Target, a helix-turn-helix domain-containing protein from Gordonia (possibly one domain of it): MNDTIDVTEARSAADAAPAPVLPADHSVLLDERQAAYLAGLSPFTMRNIRKEGRGPRYVKLARRIRYRRLDVELWIEQHVAA

Starting minibinder: SERARKLKELGEALMEYAEAFATKGPDSKEAKEKLEKLKEKYKEALEVQPAIKEFFDFLFKAVDDEEDDAVEDGIAALPRVIALAYKKAQ

In silico complex, binder last:
């Protein structure tokens, strides 16, 4: 009976997707995968903290979440320990 | 086996939803019908493979939130989850 999926392995595989290509023009909006990459987080983690109200400023354009690079960078600076 | 069959049907329903989502859009009648079928197959598969819940919860929340990038991420990730569950069921 029973074998469970290795949740850690499945989640890790999803999180290990190839690094996104970041736009060279910093005024171009980032998607959530690109924003997560900048912060050193998985897209799954970035989405969760956004849904909890703890992530960077973002915009929702129609049915897509987008980030200004500056807002992600400012958010990172706000979370520097000590 | 019954577990393997339910997981295979889940994968087929996922791919049908993914195609409707990509070709007709998330608000189309076809995508909505395929989503309901996917939810039915999910409930059946969940009975024999509870570990899929976390991964499908992500997809269904993304659909409810109307966040298409997240829906696409879920669609891309779930075939591997189902395949791992299917391998264990054999």
């Amino acid at each position: 009976m029973n074998d469970t999926i290795d949740v850690t392995e499945a989640r890790s595989a999803a999180d290990a997707a190839p690094a996104p290509v970041l736009p060279a023009d910093h005024s171009v909006l980032l998607d959530e995968r690109q924003a997560a990459y900048l912060a050193g987080l998985s897209p799954f983690t970035m989405r969760n903290i956004r849904k909890e109200g703890r992530g960077p400023r973002y915009v929702k354009l129609a049915r897509r979440i987008r980030y200004r690079r500056l807002d992600v960078e400012l958010w990172i600076e706000q979370h520097v320990a000590a | 086996s019954e577990r393997a069959r339910k997981l295979k049907e889940l994968g087929e329903a996922l791919m049908e939803y993914a195609e409707a989502f990509a070709t007709k859009g998330p608000d189309s009648k076809e995508a909505k019908e395929k989503l309901e079928k996917l939810k039915e197959k999910y409930k059946e598969a969940l009975e024999v493979q509870p570990a899929i819940k976390e991964f499908f919860d992500f997809l269904f929340k993304a659909v409810d939130d109307e966040e298409d990038d997240a829906v696409e991420d879920g669609i891309a990730a779930l075939p591997r989850v189902i395949a791992l569950a299917y391998k264990k069921a054999q």

All structures and outcomes below were computed, and none has been tested experimentally.

## Step 1

With Glu67Tyr, Val81Ile and Lys88Tyr, predicted binding was greatly weakened relative to the parent sequence, here the starting design. Binder loop residue Glu67 had formed salt bridges with target Arg47, Arg50 and Lys51. In binder helix 4, Val81 had grazed target Ile5 and Ala10, and Lys88 had rested on target Asp3. The variant could not be placed reliably on the target, and blame could not be divided among the changes.

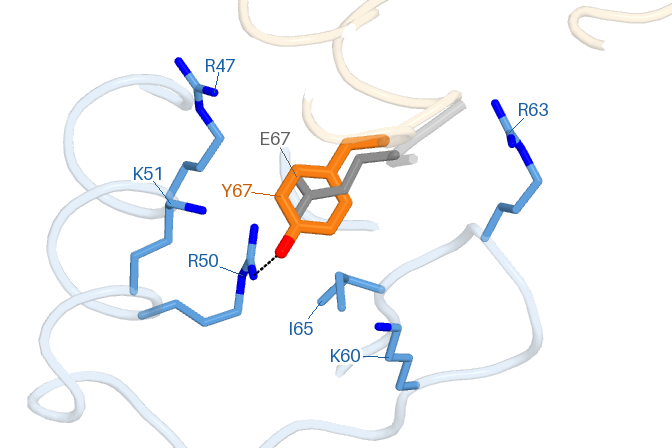
Glu67Tyr near target Arg47, Arg50 and Lys51, with the old side chain gray, the new one orange and target residues blue. Only one of the repeated predictions is pictured each time, with dashes for its possible hydrogen bonds; only those that persist from model to model count as bonds in the text.

## Step 2

The Gln49Ala variant was predicted to bind on par with the parent sequence and was not kept. Gln49, in a binder loop, had hydrogen-bonded to the backbone of target Asp3, whereas alanine made no lasting contact. That bond near the end of the target chain apparently contributed little.

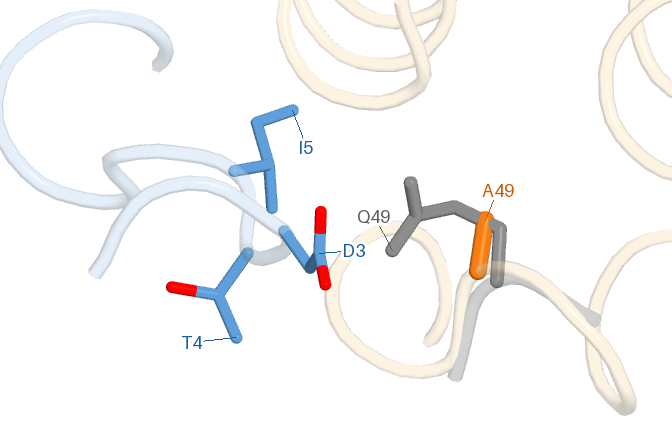
Gln49Ala beside target Asp3, Thr4 and Ile5.

## Step 3

Together, Pro26Arg, Phe55Ala and Ala89Ser seemed to strongly disfavor the modelled complex relative to the parent sequence. Binder Pro26 had lain against target Arg63, Phe55 in helix 3 had covered target Val7 and Ala10, and Ala89 had no regular partner. No dependable pose emerged. Losing the aromatic ring or putting a positive charge near Arg63 could each have hurt.

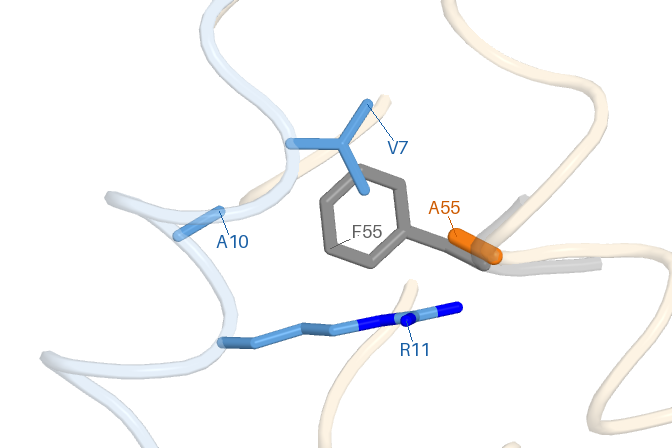
Phe55Ala beside target Val7, Ala10 and Arg11.

## Step 4

Once the binder acquired Glu67Arg, the complex was predicted to be less stable. The salt bridges to target Arg47, Arg50 and Lys51 disappeared. Arginine still touched target Ile65 but brought its positive charge close to target Arg50 and Lys60. New backbone hydrogen bonds from the neighboring binder residues Glu66 and Asp69 did not compensate, suggesting that this basic patch needed an acidic partner.

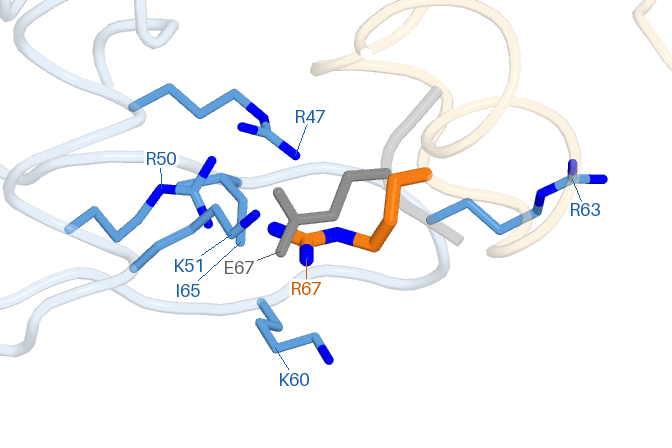
Glu67Arg among target Arg47, Arg50, Lys51, Lys60 and Ile65.

## Step 5

With Glu54Lys, Glu67Leu and Arg80Tyr, predicted binding fell far below that of the parent sequence. Binder Glu54, in helix 3, had paired with target Arg11, and Arg80, in helix 4, had leaned on target Ala13. The modelling gave no trustworthy arrangement of the chains. Removing acids that faced target arginines at both 54 and 67 was a plausible cause.

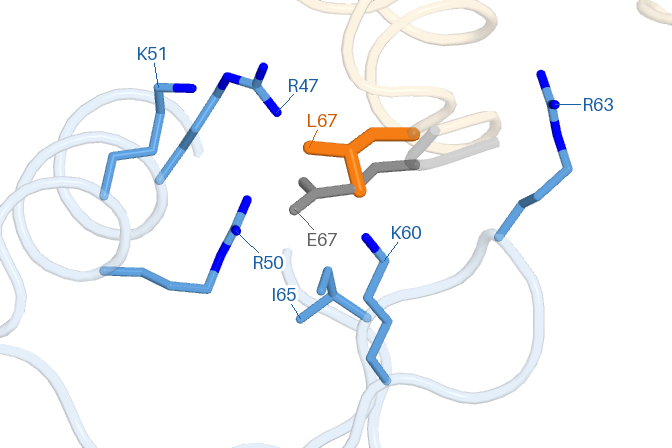
Glu67Leu near target Arg47, Arg50, Lys51 and Ile65.

## Step 6

The variant carrying Phe55Tyr and Pro79Arg was predicted to bind much more strongly than the parent sequence, and replaced it. Where binder Phe55 had touched target Val7 and Ala10, tyrosine reached target Ala10, Arg11, Ala14 and Phe44, bridging separate helices. Binder Arg3 and Gln49 also settled against target Thr4, and the Gln49 hydrogen bond moved to the target Ile5 backbone.

Position 79, in binder helix 4, had no persistent target contact before or after, but replacing a proline could have steadied that helix. Better packing and better folding were both possible explanations.

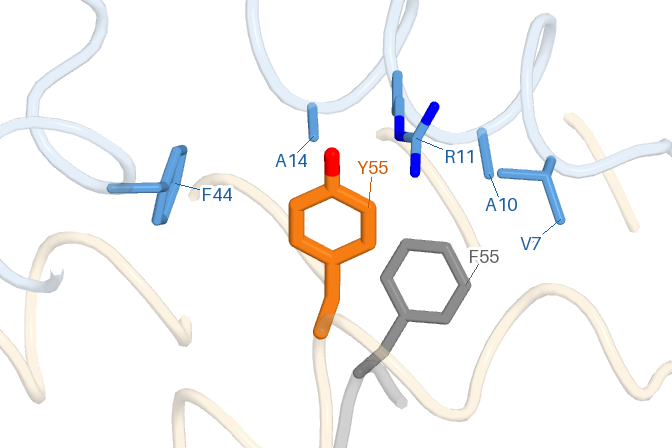
Phe55Tyr with target Val7, Ala10, Arg11, Ala14 and Phe44.

## Step 7

Relative to the new parent sequence, Glu54Met, Phe58Tyr and Val81Thr appeared to strongly disfavor the computed complex. Methionine only brushed target Arg11, giving up the salt bridge. Tyr58, in binder helix 3, kept the contacts with target Phe44 and Arg47, while the more polar Thr81 lost valine's packing against target Ala10 and Ala14. The binder shifted, and its Arg3 let go of target Asp3 and Thr4. The losses at 54 and 81 were the likelier causes.

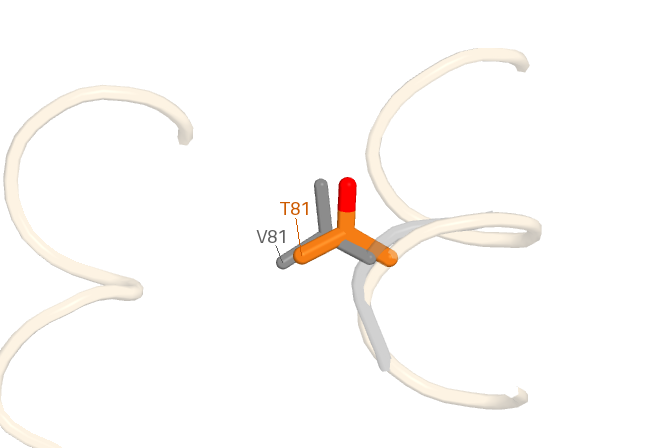
Val81Thr with the old binder laid onto the new pose, where no target residue is close enough to be drawn.

## Step 8

When the binder took on Asp69Lys, the modelled complex became less stable. Asp69, early in binder helix 4, had formed salt bridges with Arg64 and Arg66 on a target strand. Lysine lost both and merely skimmed target Asp31 and Arg63, so this site also appeared to favor a negative charge.

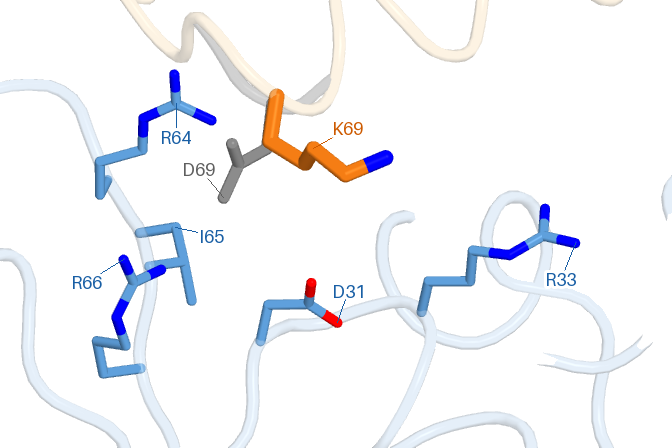
Asp69Lys near target Asp31, Arg64 and Arg66.

## Step 9

With Glu67Leu alone, predicted binding was greatly weakened relative to the parent sequence. Leucine packed against target Lys60 and Ile65 but could not pair with Arg47, Arg50 or Lys51, and binder Asp65 lost its backbone hydrogen bond to target Lys60. Since leucine is uncharged, the lost salt bridges seemed costly even without added repulsion.

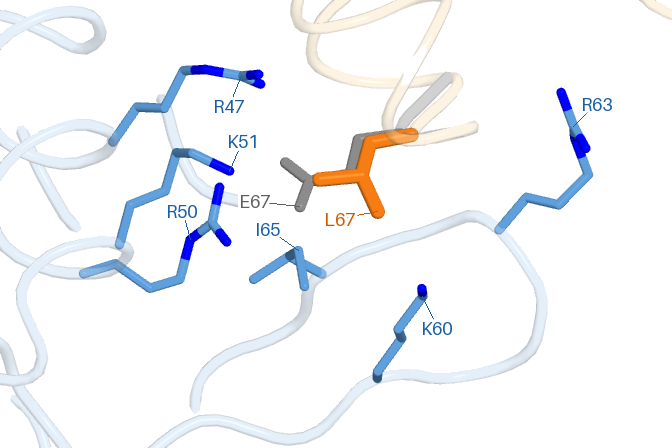
Glu67Leu with target Arg47, Arg50, Lys51, Lys60 and Ile65.

## Step 10

The variant with Phe58Tyr and Ile75Leu had predicted binding similar to that of the parent sequence and was set aside. Either ring at binder position 58 lay against target Phe44 and Arg47, and position 75 in helix 4 stayed out of regular contact. The apparent tolerance of Tyr58 pointed further toward the other changes in step 7.

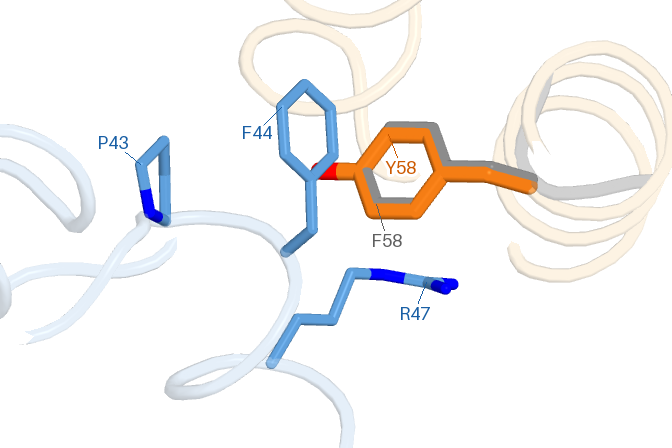
Phe58Tyr beside target Pro43, Phe44 and Arg47.

## Step 11

Asp69Trp and Lys88Thr seemed to work heavily against the modelled complex, compared with the parent sequence. Tryptophan spread over target Glu32, Arg33 and Arg64 but gave up the salt bridges to Arg64 and Arg66. Threonine touched target Asp3, Thr4 and Ile5 but lost the bridge that binder Lys88 had by then formed with target Glu9. Binder Tyr55 also left target Phe44. Added packing apparently could not replace charge pairing, though neither change was tested alone.

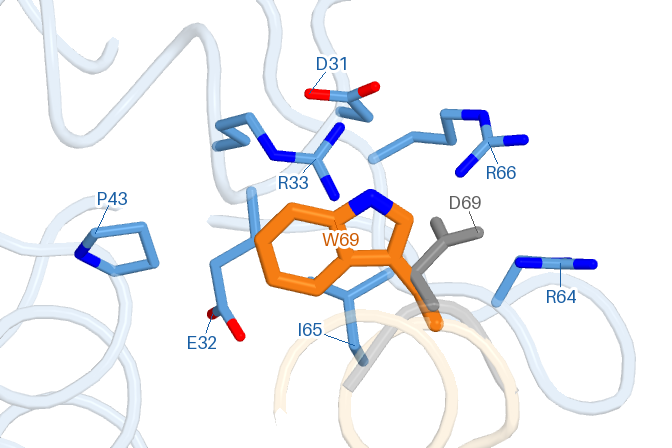
Asp69Trp among target Glu32, Arg33, Arg64 and Arg66.

## Step 12

With Asp27Phe in the binder, the complex was predicted to be about as stable as before, and the change was not retained. This loop aspartate had only marginal contact with target Arg63 in the parent sequence. Phenylalanine lay against that arginine without evident benefit, suggesting a tolerant position.

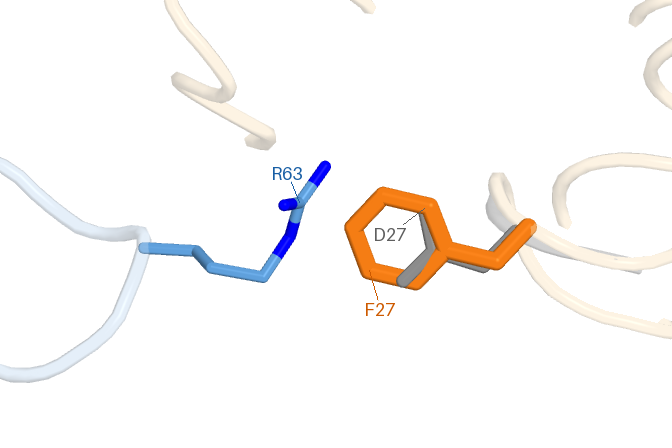
Asp27Phe beside target Arg63.

## Step 13

For Glu67Leu combined with Asp73Phe, predicted binding was far weaker than for the parent sequence. Leu67 again forfeited the salt bridges to target Arg47, Arg50 and Lys51. In binder helix 4, Asp73 had touched target Arg33, and phenylalanine extended that contact to Pro43 and Phe44. Because Glu67Leu had been very damaging by itself, the result showed only that Phe73 did not rescue it.

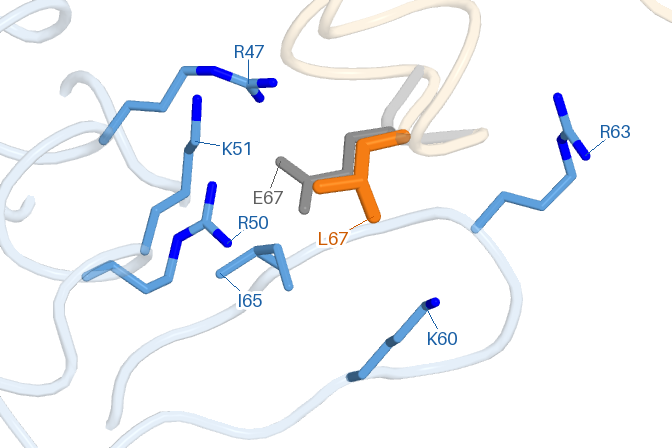
Glu67Leu beside target Arg47, Arg50, Lys51 and Lys60.

## Step 14

The Asp73Asn variant was predicted to bind more strongly than the parent sequence and was carried forward. Asparagine rested on target Arg33 just as aspartate had, and binder Asp68 gained contact with target Arg64. The contacts did not clearly explain the gain. Asp73 had made no salt bridge, so removing its charge may have cheaply eased repulsion within this acidic stretch of the binder.

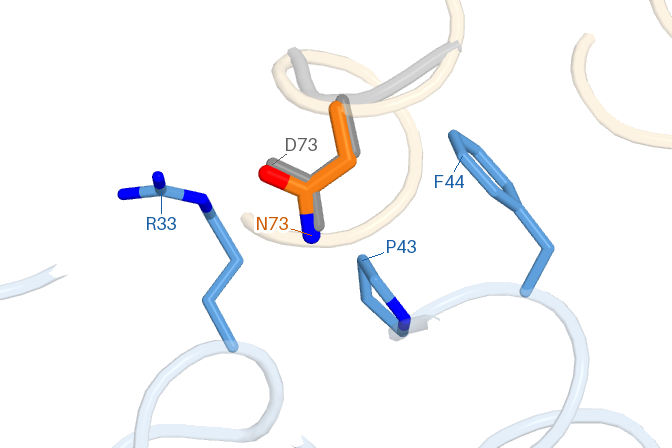
Asp73Asn near target Arg33, Pro43 and Phe44.

## Step 15

Glu67Lys, Arg80His and Leu84Gln appeared to strongly disfavor the computed complex relative to the updated parent sequence. Besides reversing the charge at binder position 67, they removed Arg80, which had hydrogen-bonded to the backbone of target Ala13 and Ala14, and Leu84, which had packed against target Ile5 and Glu9. No reliable pose was found. The charge reversal fitted earlier losses, while the cost of the helix 4 changes remained unknown.

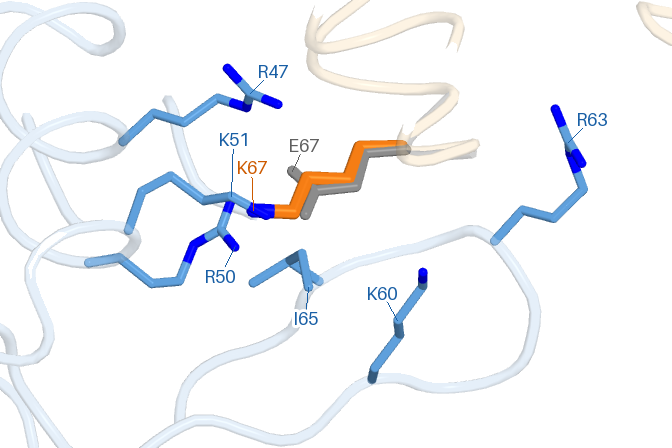
Glu67Lys with the variant laid onto the earlier design's pose, near target Arg47, Arg50, Lys51 and Lys60.

## Step 16

After Tyr55Ala, the complex was predicted to be less stable. Binder Tyr55 had been packed against target Arg11, Ala14 and Phe44, and alanine held none of these contacts. This single change supported a real role for the ring, probably in filling the space between the target helices.

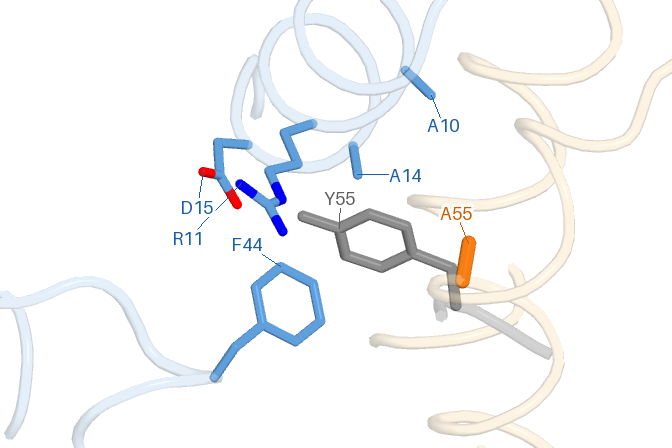
Tyr55Ala facing target Ala10, Arg11, Ala14 and Phe44.

## Step 17

With Gly74Leu, predicted binding dropped sharply relative to the parent sequence. Gly74, in binder helix 4, had just grazed target Phe44, and the leucine variant yielded no credible pose. There was probably no room for a bulky side chain, either against Phe44 or within the binder's own fold.

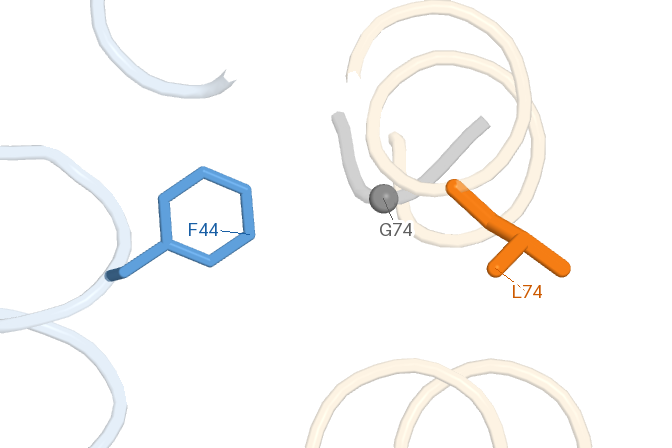
Gly74Leu next to target Phe44.

## Step 18

The variant with Ala22Lys, Phe58Tyr and Lys61Asp was predicted to bind more strongly than the parent sequence, and all three changes were kept. In binder helix 3, Lys61 had sat near the like-charged target Lys51, whereas aspartate formed a salt bridge with target Arg47. Tyr58 preserved the packing on target Phe44 and Arg47, and position 22 in helix 1 had no sustained target contact. Binder Glu67 lost its bridge to target Lys51. Exchanging repulsion for attraction at 61 was the most plausible source of the gain, although that change was not isolated.

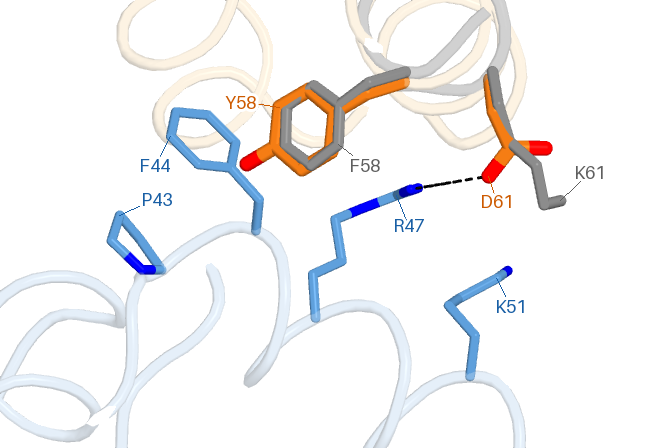
Phe58Tyr and Lys61Asp with target Pro43, Phe44, Arg47 and Lys51.

## Final design

The best design carried Ala22Lys, Phe55Tyr, Phe58Tyr, Lys61Asp, Asp73Asn and Pro79Arg. Its interface was modelled with confidence, and its predicted binding was far stronger than that of the starting design.

Final sequence: SERARKLKELGEALMEYAEAFKTKGPDSKEAKEKLEKLKEKYKEALEVQPAIKEYFDYLFDAVDDEEDDAVENGIAALRRVIALAYKKAQ

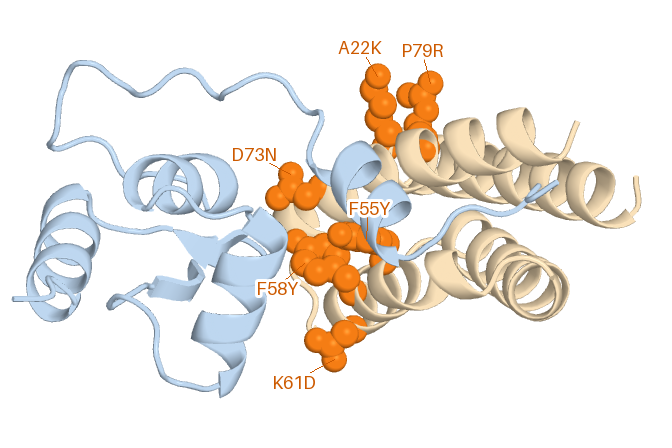
The whole final complex, with the target pale blue, the binder pale orange and side chains that differ from the start as orange spheres.

## What the predictions favored

The predictions favored acidic binder residues across the target's basic face. The clearest cases were Glu67, facing target Arg47 and Arg50, and Asp69, facing target Arg64 and Arg66. Binder Asp61 and Asp65 added salt bridges to target Arg47, Glu66 and Asp68 to target Arg63, and Glu54 to target Arg11, though none was tested singly. Where an acid had no salt bridge, at binder position 73, neutral asparagine was preferred.

Against the target helices, the predictions favored aromatic rings, with binder Tyr55 spanning target Ala10, Arg11, Ala14 and Phe44, and phenylalanine or tyrosine at 58 covering target Phe44 and Arg47. Binder Arg80, Val81, Leu84 and Lys88 completed this surface, but were only ever changed in combination. Positions 27 and 49 tolerated the replacements tried.

The changes to avoid, according to the predictions, were basic or hydrophobic replacements for the binder's acids at 67 and 69, loss of the ring at 55, and bulk in place of Gly74.